The target is a nuclear transport factor 2 family protein from Halalkalibacter oceani.

Target sequence: MTNDETFIREFDQAFTSGNLTWIAEHVVEDIEWTVIGEPALKGKQALLDGISQMMAQPLEEHQLLRVVANQQWAVVEGTMEMEVEQGIRHAFSVCDLYDLEDGKVKALTTYVVDRGEVK

Starting antibody Fv, numbered sequentially along its heavy (H:) and light (L:) chains: VH: EVQLVESGGGLVQPGGSLRLSCAASGFPIEDYDMNWVRQAPGKGLEWVSYITRYLDLEYYADSVKGRFTISRDNAKNSLYLQMNSLRAEDTAVYYCARFRIFGFSKNKDEDPDYWGQGTLVTVSS VL: DIVMTQSPLSLPVTPGEPASISCRSSQSLSFMFGLNLLDWYLQKPGQSPQLLIYLASFRDSGVPDRFSGSGSGTDFTLKISRVEAEDVGVYYCMQRGGTSTFGQGTRLEIK

Predicted structure:
């Protein structure tokens, strides 16, 4: 596992565990987070607010499948489950594209595929 | 043990100024987004302003932009609302509030909503 | 600012009967993972507001299961399956993306 891959896995863990202090230290001030199909969140505070508001229940079954990284970009493929309505869980496939600059995340683009209710 | 206590309300003439304070106890105010919400007599709730944790960015409702300034003093664990160019429409009970935070953590209890009891501001000739 | 519109504004209900409150936003409140940035508050007489439902459908801790929220995008509903006397008060929807905006409120009364 490379140093770049290690950083990306740490970022993912901080993101999914809500470690906002760590995230704030590892993104640029004018970061953009775009979830495809949604308006972009622009700036560090908007990112932190988005992370804080993007929760309904604890994440379960979170797994990283493929991580490919160098010093300029990364791609992370993963899966997870989340309660999206009271009492209703869905499974998701996620692909995150990172743009990196000087050891910090400059932009994050997320593709989310809802695989439907978990029975 | 969490408490939010507002003060500084009172009677003021149109065009005047007033500074509201909110003393927080039971939590460090710098770790939370802090809000002002107002309620005119017999009317509904109107969000006024918040200041963000970490970066101290300030956001305002359109009705108060340019006239009100939110701030906090972490050493005194207090939130402030400086209100200038007051109008009759600003007459309200002003609440200090910490909205519930939601996160990905599996560790149980989110920090719940807390609201103060409010302080009355009356803008009248 | 996003405009939040509630109906009805006044809701007299017989105890034991259901109640339904509608909230419409001027912009979509959809957020990632199928979530919606819409909360419901209750202000009981003489009290500060209390959170009932967050993210359109999740009950806050201690809220009875007779309260439920639904909807997505621009249209949201709060339902009380069986109104009790302690449910009297004013109900507000609130959007919370960036800034926040409350609806006008719905006054629930026992008739």
């Amino acid at each position: 596992m490379t140093n770049d891959e290690t950083f990306i896995r740490e970022f993912d863990q901080a993101f999914t565990s809500g470690n906002l202090t760590w995230i704030a230290e590892h993104v640029v001030e004018d970061i953009e987070w775009t979830v495809i199909g949604e308006p972009a969140l622009k700036g560090k505070q908007a990112l932190l607010d988005g992370i804080s508001q993007m929760m309904a229940q604890p994440l379960e079954e979170h797994q990283l499948l493929r991580v490919v990284a160098n010093q300029q970009w990364a791609v992370v493929e993963g899966t997870m489950e989340m309660e999206v309505e009271q009492g209703i869980r869905h499974a998701f496939s996620v692909c995150d594209l990172y743009d990196l600059e000087d050891g910090k995340v400059k932009a994050l683009t997320t593709y989310v595929v809802d695989r439907g209710e978990v029975k | 043990e969490v408490q939010l206590v507002e003060s500084g309300g009172g009677l003021v003439q149109p065009g005047g100024s007033l500074r509201l304070s909110c003393a927080a106890s039971g939590f460090p105010i710098e770790d939370y987004d802090m809000n002002w919400v107002r309620q005119a007599p017999g009317k509904g709730l109107e969000w006024v302003s918040y200041i963000t944790r970490y970066l101290d960015l300030e956001y305002y409702a359109d009705s108060v932009k340019g006239r009100f300034t939110i701030s906090r003093d972490n050493a005194k664990n207090s939130l402030y609302l400086q209100m200038n160019s007051l109008r009759a429409e600003d007459t309200a009970v002003y609440y200090c509030a910490r909205f519930r935070i939601f996160g990905f953590s599996k560790n149980k209890d989110e920090d719940p909503d807390y609201w103060g009891q409010g302080t009355l501001v009356t803008v009248s000739s | 600012d996003i405009v939040m519109t509630q109906s009805p504004l006044s809701l007299p209900v017989t105890p034991g009967e259901p109640a339904s409150i509608s909230c419409r936003s001027s912009q979509s409140l959809s957020f990632m993972f199928g979530l919606n940035l819409l909360d419901w508050y209750l202000q009981k007489p003489g009290q500060s507001p209390q959170l009932l439902i967050y993210l359109a459908s999740f009950r806050d801790s201690g809220v009875p299961d007779r309260f439920s929220g639904s909807g997505s995008g621009t249209d949201f509903t709060l339902k009380i399956s069986r109104v009790e006397a302690e449910d009297v008060g004013v109900y507000y929807c609130m959007q919370r993306g960036g800034t926040s905006t409350f609806g006008q409120g719905t006054r629930l009364e026992i008739k």

All structures and outcomes here are computed predictions, with no laboratory measurement behind them.

## Step 1: L:L37F + L:R96S

L:Leu37 in CDR-L1 rests against target Gln53, to which L:Arg96 in CDR-L3 makes a backbone hydrogen bond. The predicted effect is positive, and the variant becomes the current lead. L:Phe37 also reaches target Ala56, while L:Ser96 makes no lasting contact. Wider coverage of this helix may help, as may a new salt bridge between H:Lys108 and target Glu83.

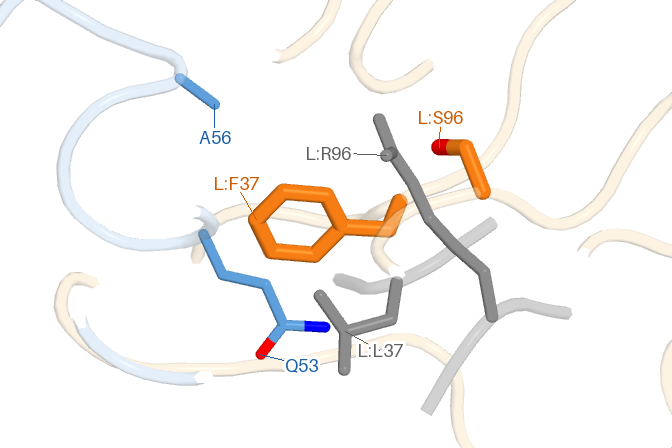
L:L37F + L:R96S near target Gln53 and Ala56, with old side chains gray, new ones orange and target residues blue. Here and below, any dashes link polar atoms that lie close in one sampled model; the text counts only contacts that most of the models share.

## Step 2: L:F33H + L:F58S

L:Phe33 in CDR-L1 sits in a hydrophobic patch of target Met54, Leu59, Met80, Met82, Phe92 and Val112. L:Phe58 in CDR-L2 covers target Gln57 and Glu83 through Gln86. The variant is predicted to bind far more weakly. No reliable pose emerges, plausibly because two large nonpolar surfaces disappear together.

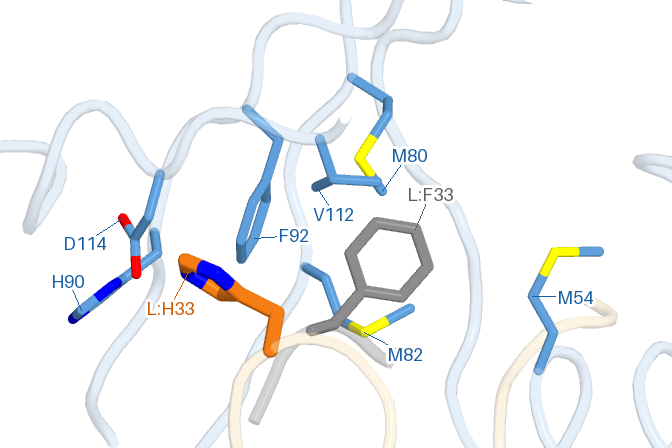
L:F33H, overlaid on the earlier pose, near target Met54, Met80, Met82 and Phe92.

## Step 3: H:L57T + L:F33Y

H:Leu57 in CDR-H2 touches target Gln45, and L:Phe33 occupies the hydrophobic patch. This pair comes out ahead in the prediction and is carried forward. L:Tyr33 keeps the same partners, while H:Thr57 and H:Thr52 both gain hydrogen bonds to Gln45. A hydroxyl probably suits that amide better than leucine does.

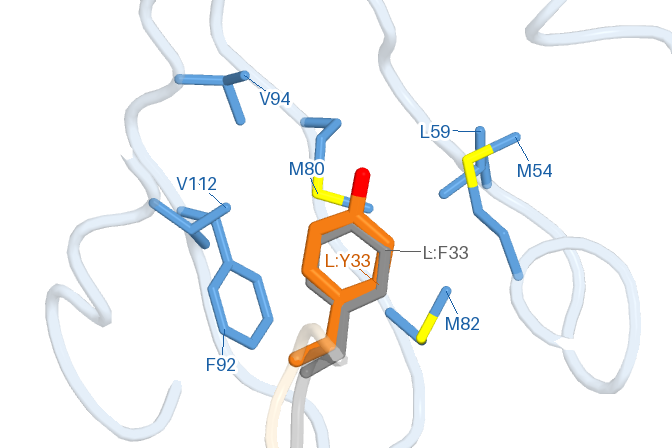
L:F33Y among target Met54, Leu59, Met80, Met82, Phe92 and Val112.

## Step 4: L:Y33W + L:S57G

L:Tyr33 fills the patch, and L:Ser57 in CDR-L2 hydrogen-bonds to the backbone of target Gln86. The modelled interaction gets weaker. L:Trp33 trades target Leu59 for Val94, and L:Gly57 loses the bond. Either the bulkier ring or the missing hydroxyl could be responsible.

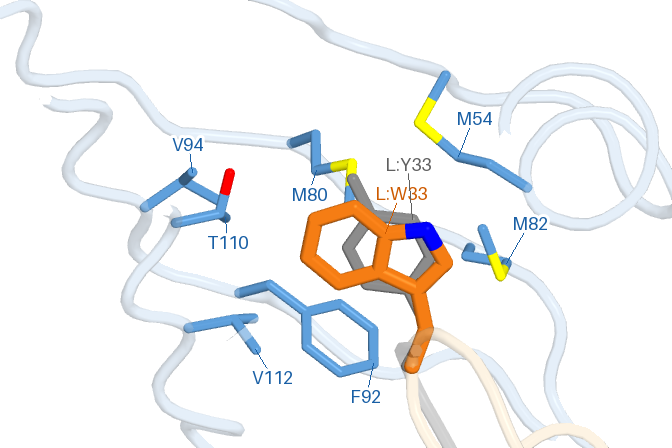
L:Y33W beside target Met54, Phe92, Val94 and Val112.

## Step 5: L:S30L + L:M32I

In CDR-L1, L:Ser30 grazes target Glu38, and L:Met32 contacts target Trp33, Val35, Met54 and Val112. The prediction is essentially unchanged, so the current lead stays. L:Leu30 finds no stable partner, and L:Ile32 keeps all but Trp33, suggesting that another aliphatic side chain serves here.

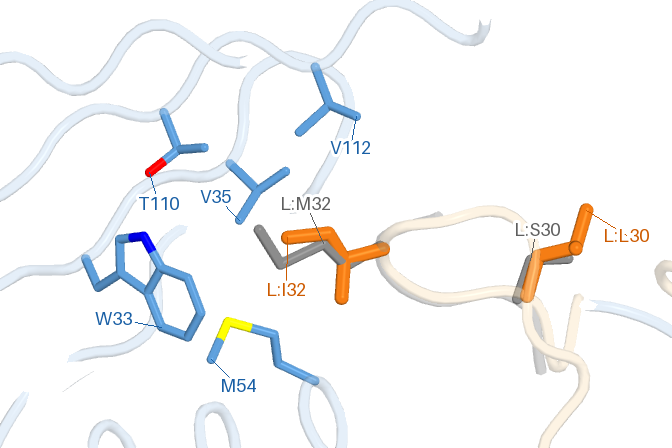
L:S30L + L:M32I near target Trp33, Val35, Met54 and Val112.

## Step 6: H:R100M + H:F102L

In CDR-H3, H:Arg100 brushes target Ala56, and H:Phe102 lies along target Met55 through Pro58. The variant comes out level in the prediction and is not kept. H:Met100 has no persistent contact and H:Leu102 retains only Ala56, so the lost contacts seem to contribute little.

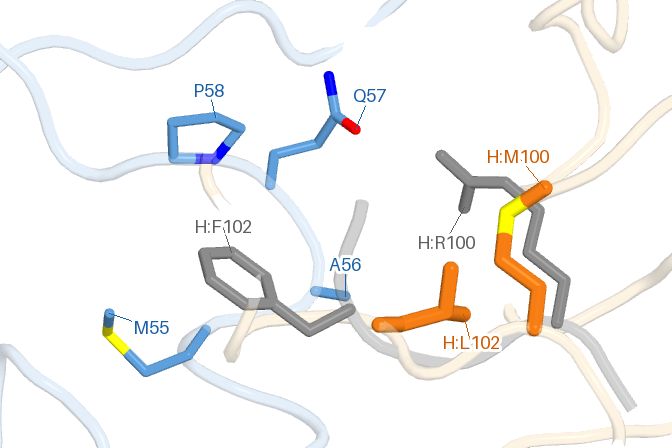
H:R100M + H:F102L beside target Met55, Ala56, Gln57 and Pro58.

## Step 7: L:M32I + L:Y33F

L:Met32 and L:Tyr33 lie on adjoining nonpolar surfaces, sharing target Met54 and Val112. The predicted effect is neutral, and the current lead stands. Both replacements preserve their contacts. The tyrosine hydroxyl therefore looks dispensable, which points indirectly to H:L57T as the useful change in step 3.

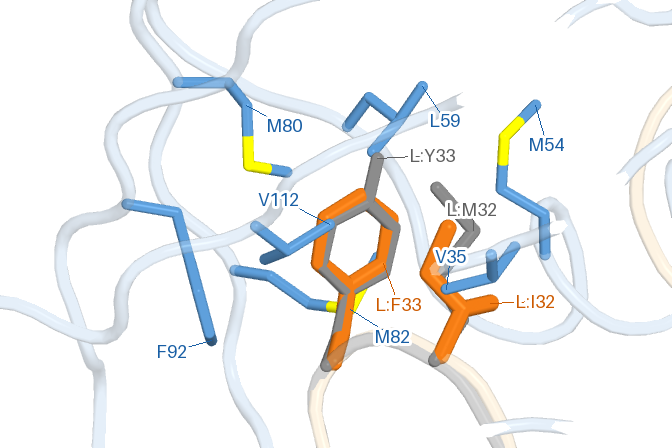
L:M32I + L:Y33F against target Val35, Met54, Met80, Phe92 and Val112.

## Step 8: H:T52G + L:S30Y

H:Thr52 in CDR-H2 hydrogen-bonds to target Gln45, while L:Ser30 only skims target Glu38. The pair is predicted to diminish binding. H:Gly52 leaves Gln45, and L:Tyr30 takes over the Glu38 contact from L:Phe31. The lost bond or this rearrangement may explain the decline.

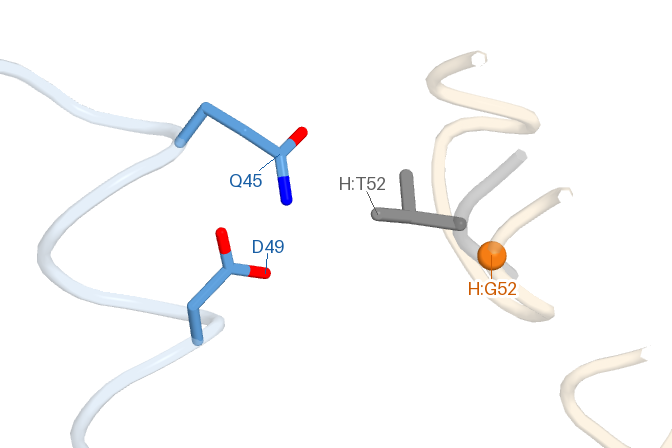
H:T52G near target Gln45 and Asp49.

## Step 9: L:Y33N + L:L55Y + L:F58Y

L:Tyr33 occupies the patch, L:Leu55 in CDR-L2 meets target Ala56 and Gln57, and L:Phe58 covers Gln57 and the Glu83 to Gln86 stretch. This variant falls far behind in the prediction. All three new residues form hydrogen bonds, but L:Asn33 keeps only Met54 of the patch, and L:Tyr58 loses Glu83 and Val84. The polar bonds apparently cannot make up for the lost packing.

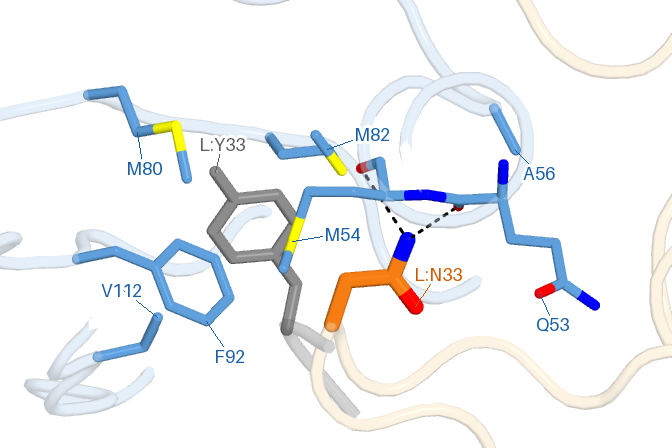
L:Y33N near target Gln53, Met54, Met80, Met82 and Phe92.

## Step 10: L:F31Y + L:F58L

L:Phe31 in CDR-L1 touches target Glu38, Gly50 and Gln53, and L:Phe58 lies across the Glu83 to Glu85 strand. The modelled interaction gets much weaker. L:Tyr31 exchanges its partners for target Met54, L:Leu58 misses Val84, and L:Ser57 loses its bond to Gln86. A poorer fit in either loop could be the cause.

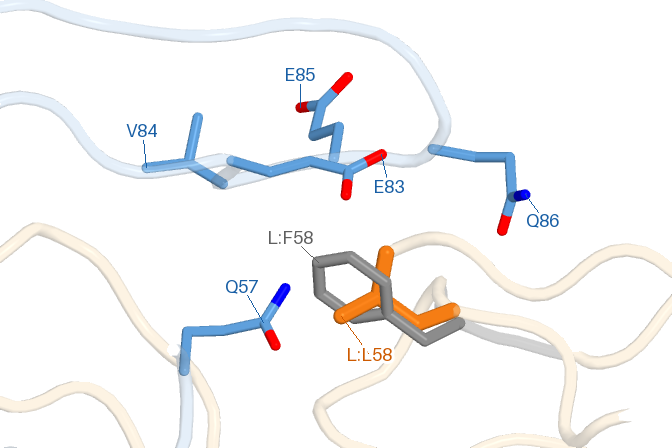
L:F58L beside target Gln57 and Glu83 through Gln86.

## Step 11: H:F102I + L:F58K

H:Phe102 contacts target Met55 through Pro58, and L:Phe58 spans Gln57 and Glu83 through Gln86. The predicted effect is negative. H:Ile102 keeps Met55 and Ala56. L:Lys58 hydrogen-bonds to Gln57 and the Glu83 backbone but loses Val84 and Gln86. Since step 6 tolerates a smaller residue at H:102, the lysine is the likelier cause, despite its acidic neighbours.

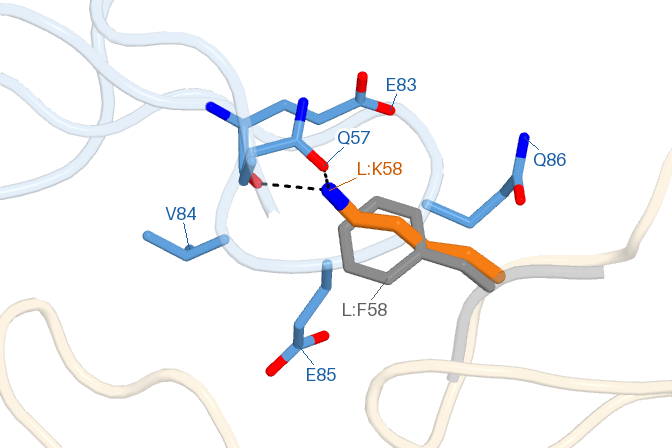
L:F58K near target Gln57, Glu83, Val84 and Glu85.

## Step 12: L:Y33K + L:F37V + L:F58N

L:Tyr33 sits in the patch, L:Phe37 on target Gln53 and Ala56, and L:Phe58 on the strand around Val84. The variant is predicted to bind much more weakly. It has no dependable pose, probably because it removes three aromatic rings and directs a charge at a nonpolar surface.

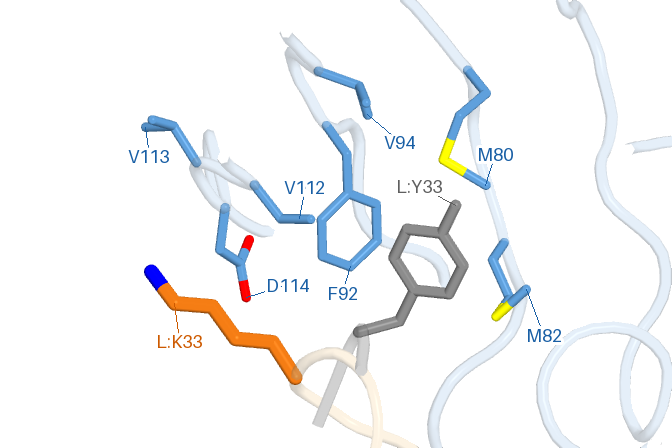
L:Y33K, overlaid on the earlier pose, near target Met80, Met82, Phe92 and Val112.

## Step 13: L:Y33D + L:L35F

L:Tyr33 fills the patch, with L:Leu35 alongside on target Gln57, Met82 and Val84. The pair comes out behind in the prediction. L:Phe35 adds target Ala56, but L:Asp33 leaves the patch and only grazes Glu38. The cost of burying a carboxylate likely drives it out.

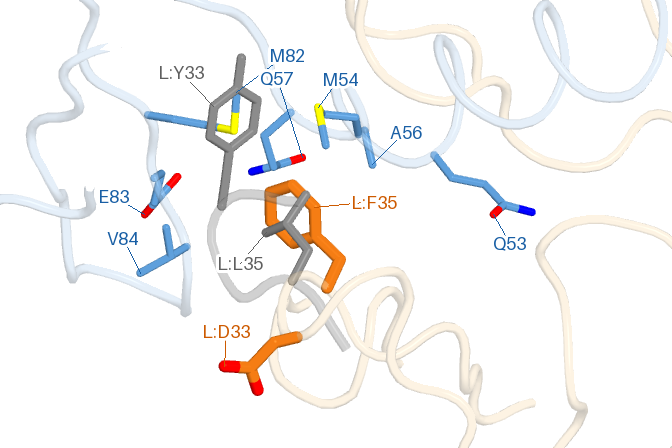
L:Y33D + L:L35F near target Met54, Ala56, Gln57, Met82 and Val84.

## Step 14: H:R53W + L:F31W + L:S57T

H:Arg53 in CDR-H2 hydrogen-bonds to target Ser52, L:Phe31 touches Glu38, Gly50 and Gln53, and L:Ser57 bonds to the Gln86 backbone. The trio is predicted to boost binding and becomes the current lead. H:Trp53 meets target Leu20, L:Trp31 adds target Trp33, Leu41 and Met54, and L:Thr57 keeps its bond while reaching Glu85. H:Tyr54 also gains a hydrogen bond to target Asp49, although H:Thr52 leaves Gln45. Broader packing is a plausible reason, but no single replacement can be credited.

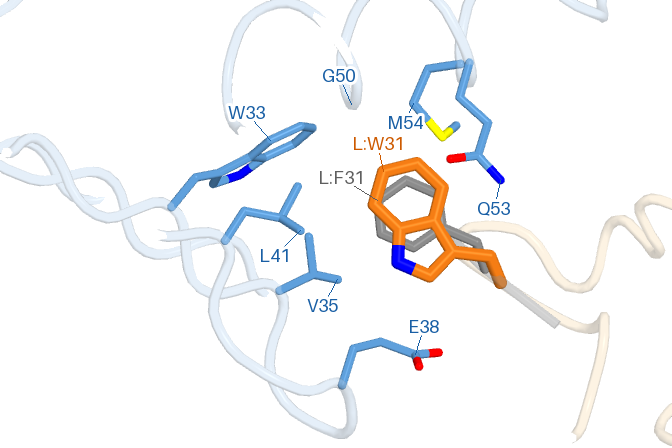
L:F31W among target Trp33, Glu38, Leu41, Gly50, Gln53 and Met54.

## Final design and target preferences

The best design combines steps 1, 3 and 14. It has a confidently modelled interface and is predicted to bind far more tightly than the start.

Final sequence: VH: EVQLVESGGGLVQPGGSLRLSCAASGFPIEDYDMNWVRQAPGKGLEWVSYITWYLDTEYYADSVKGRFTISRDNAKNSLYLQMNSLRAEDTAVYYCARFRIFGFSKNKDEDPDYWGQGTLVTVSS VL: DIVMTQSPLSLPVTPGEPASISCRSSQSLSWMYGLNFLDWYLQKPGQSPQLLIYLATFRDSGVPDRFSGSGSGTDFTLKISRVEAEDVGVYYCMQSGGTSTFGQGTRLEIK

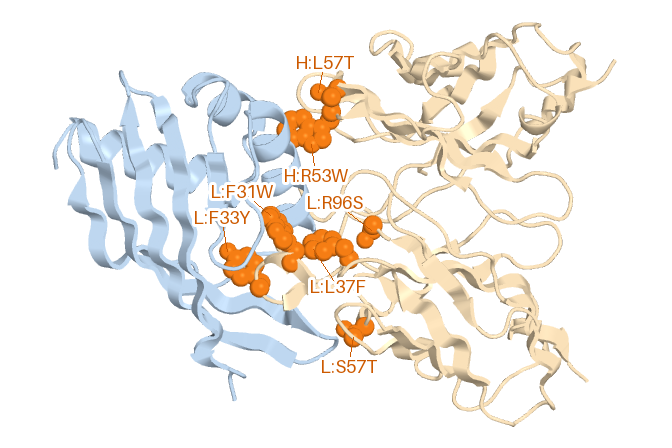
The final complex, with the target pale blue, the binder pale orange and side chains that differ from the start as orange spheres.

The predictions favor an interface built on aromatic packing by the light chain. The target's hydrophobic patch around Met54, Met80, Met82 and Phe92 suits phenylalanine or tyrosine at L:33, flanked by methionine or isoleucine at L:32. The strand around target Val84 suits phenylalanine at L:58. Tryptophan at L:31 and H:53 and phenylalanine at L:37 extend the packing in the improved designs.

Hydroxyl groups fit at the edges, with H:Thr57 facing target Gln45, H:Tyr54 facing Asp49, and serine or threonine at L:57 facing the Gln86 backbone. H:100 and H:102 appear more permissive.

The predictions argue against small polar or charged residues at L:33 and against replacing L:Phe58, even where new hydrogen bonds form. Because every step combines replacements, these preferences for individual positions remain inferences.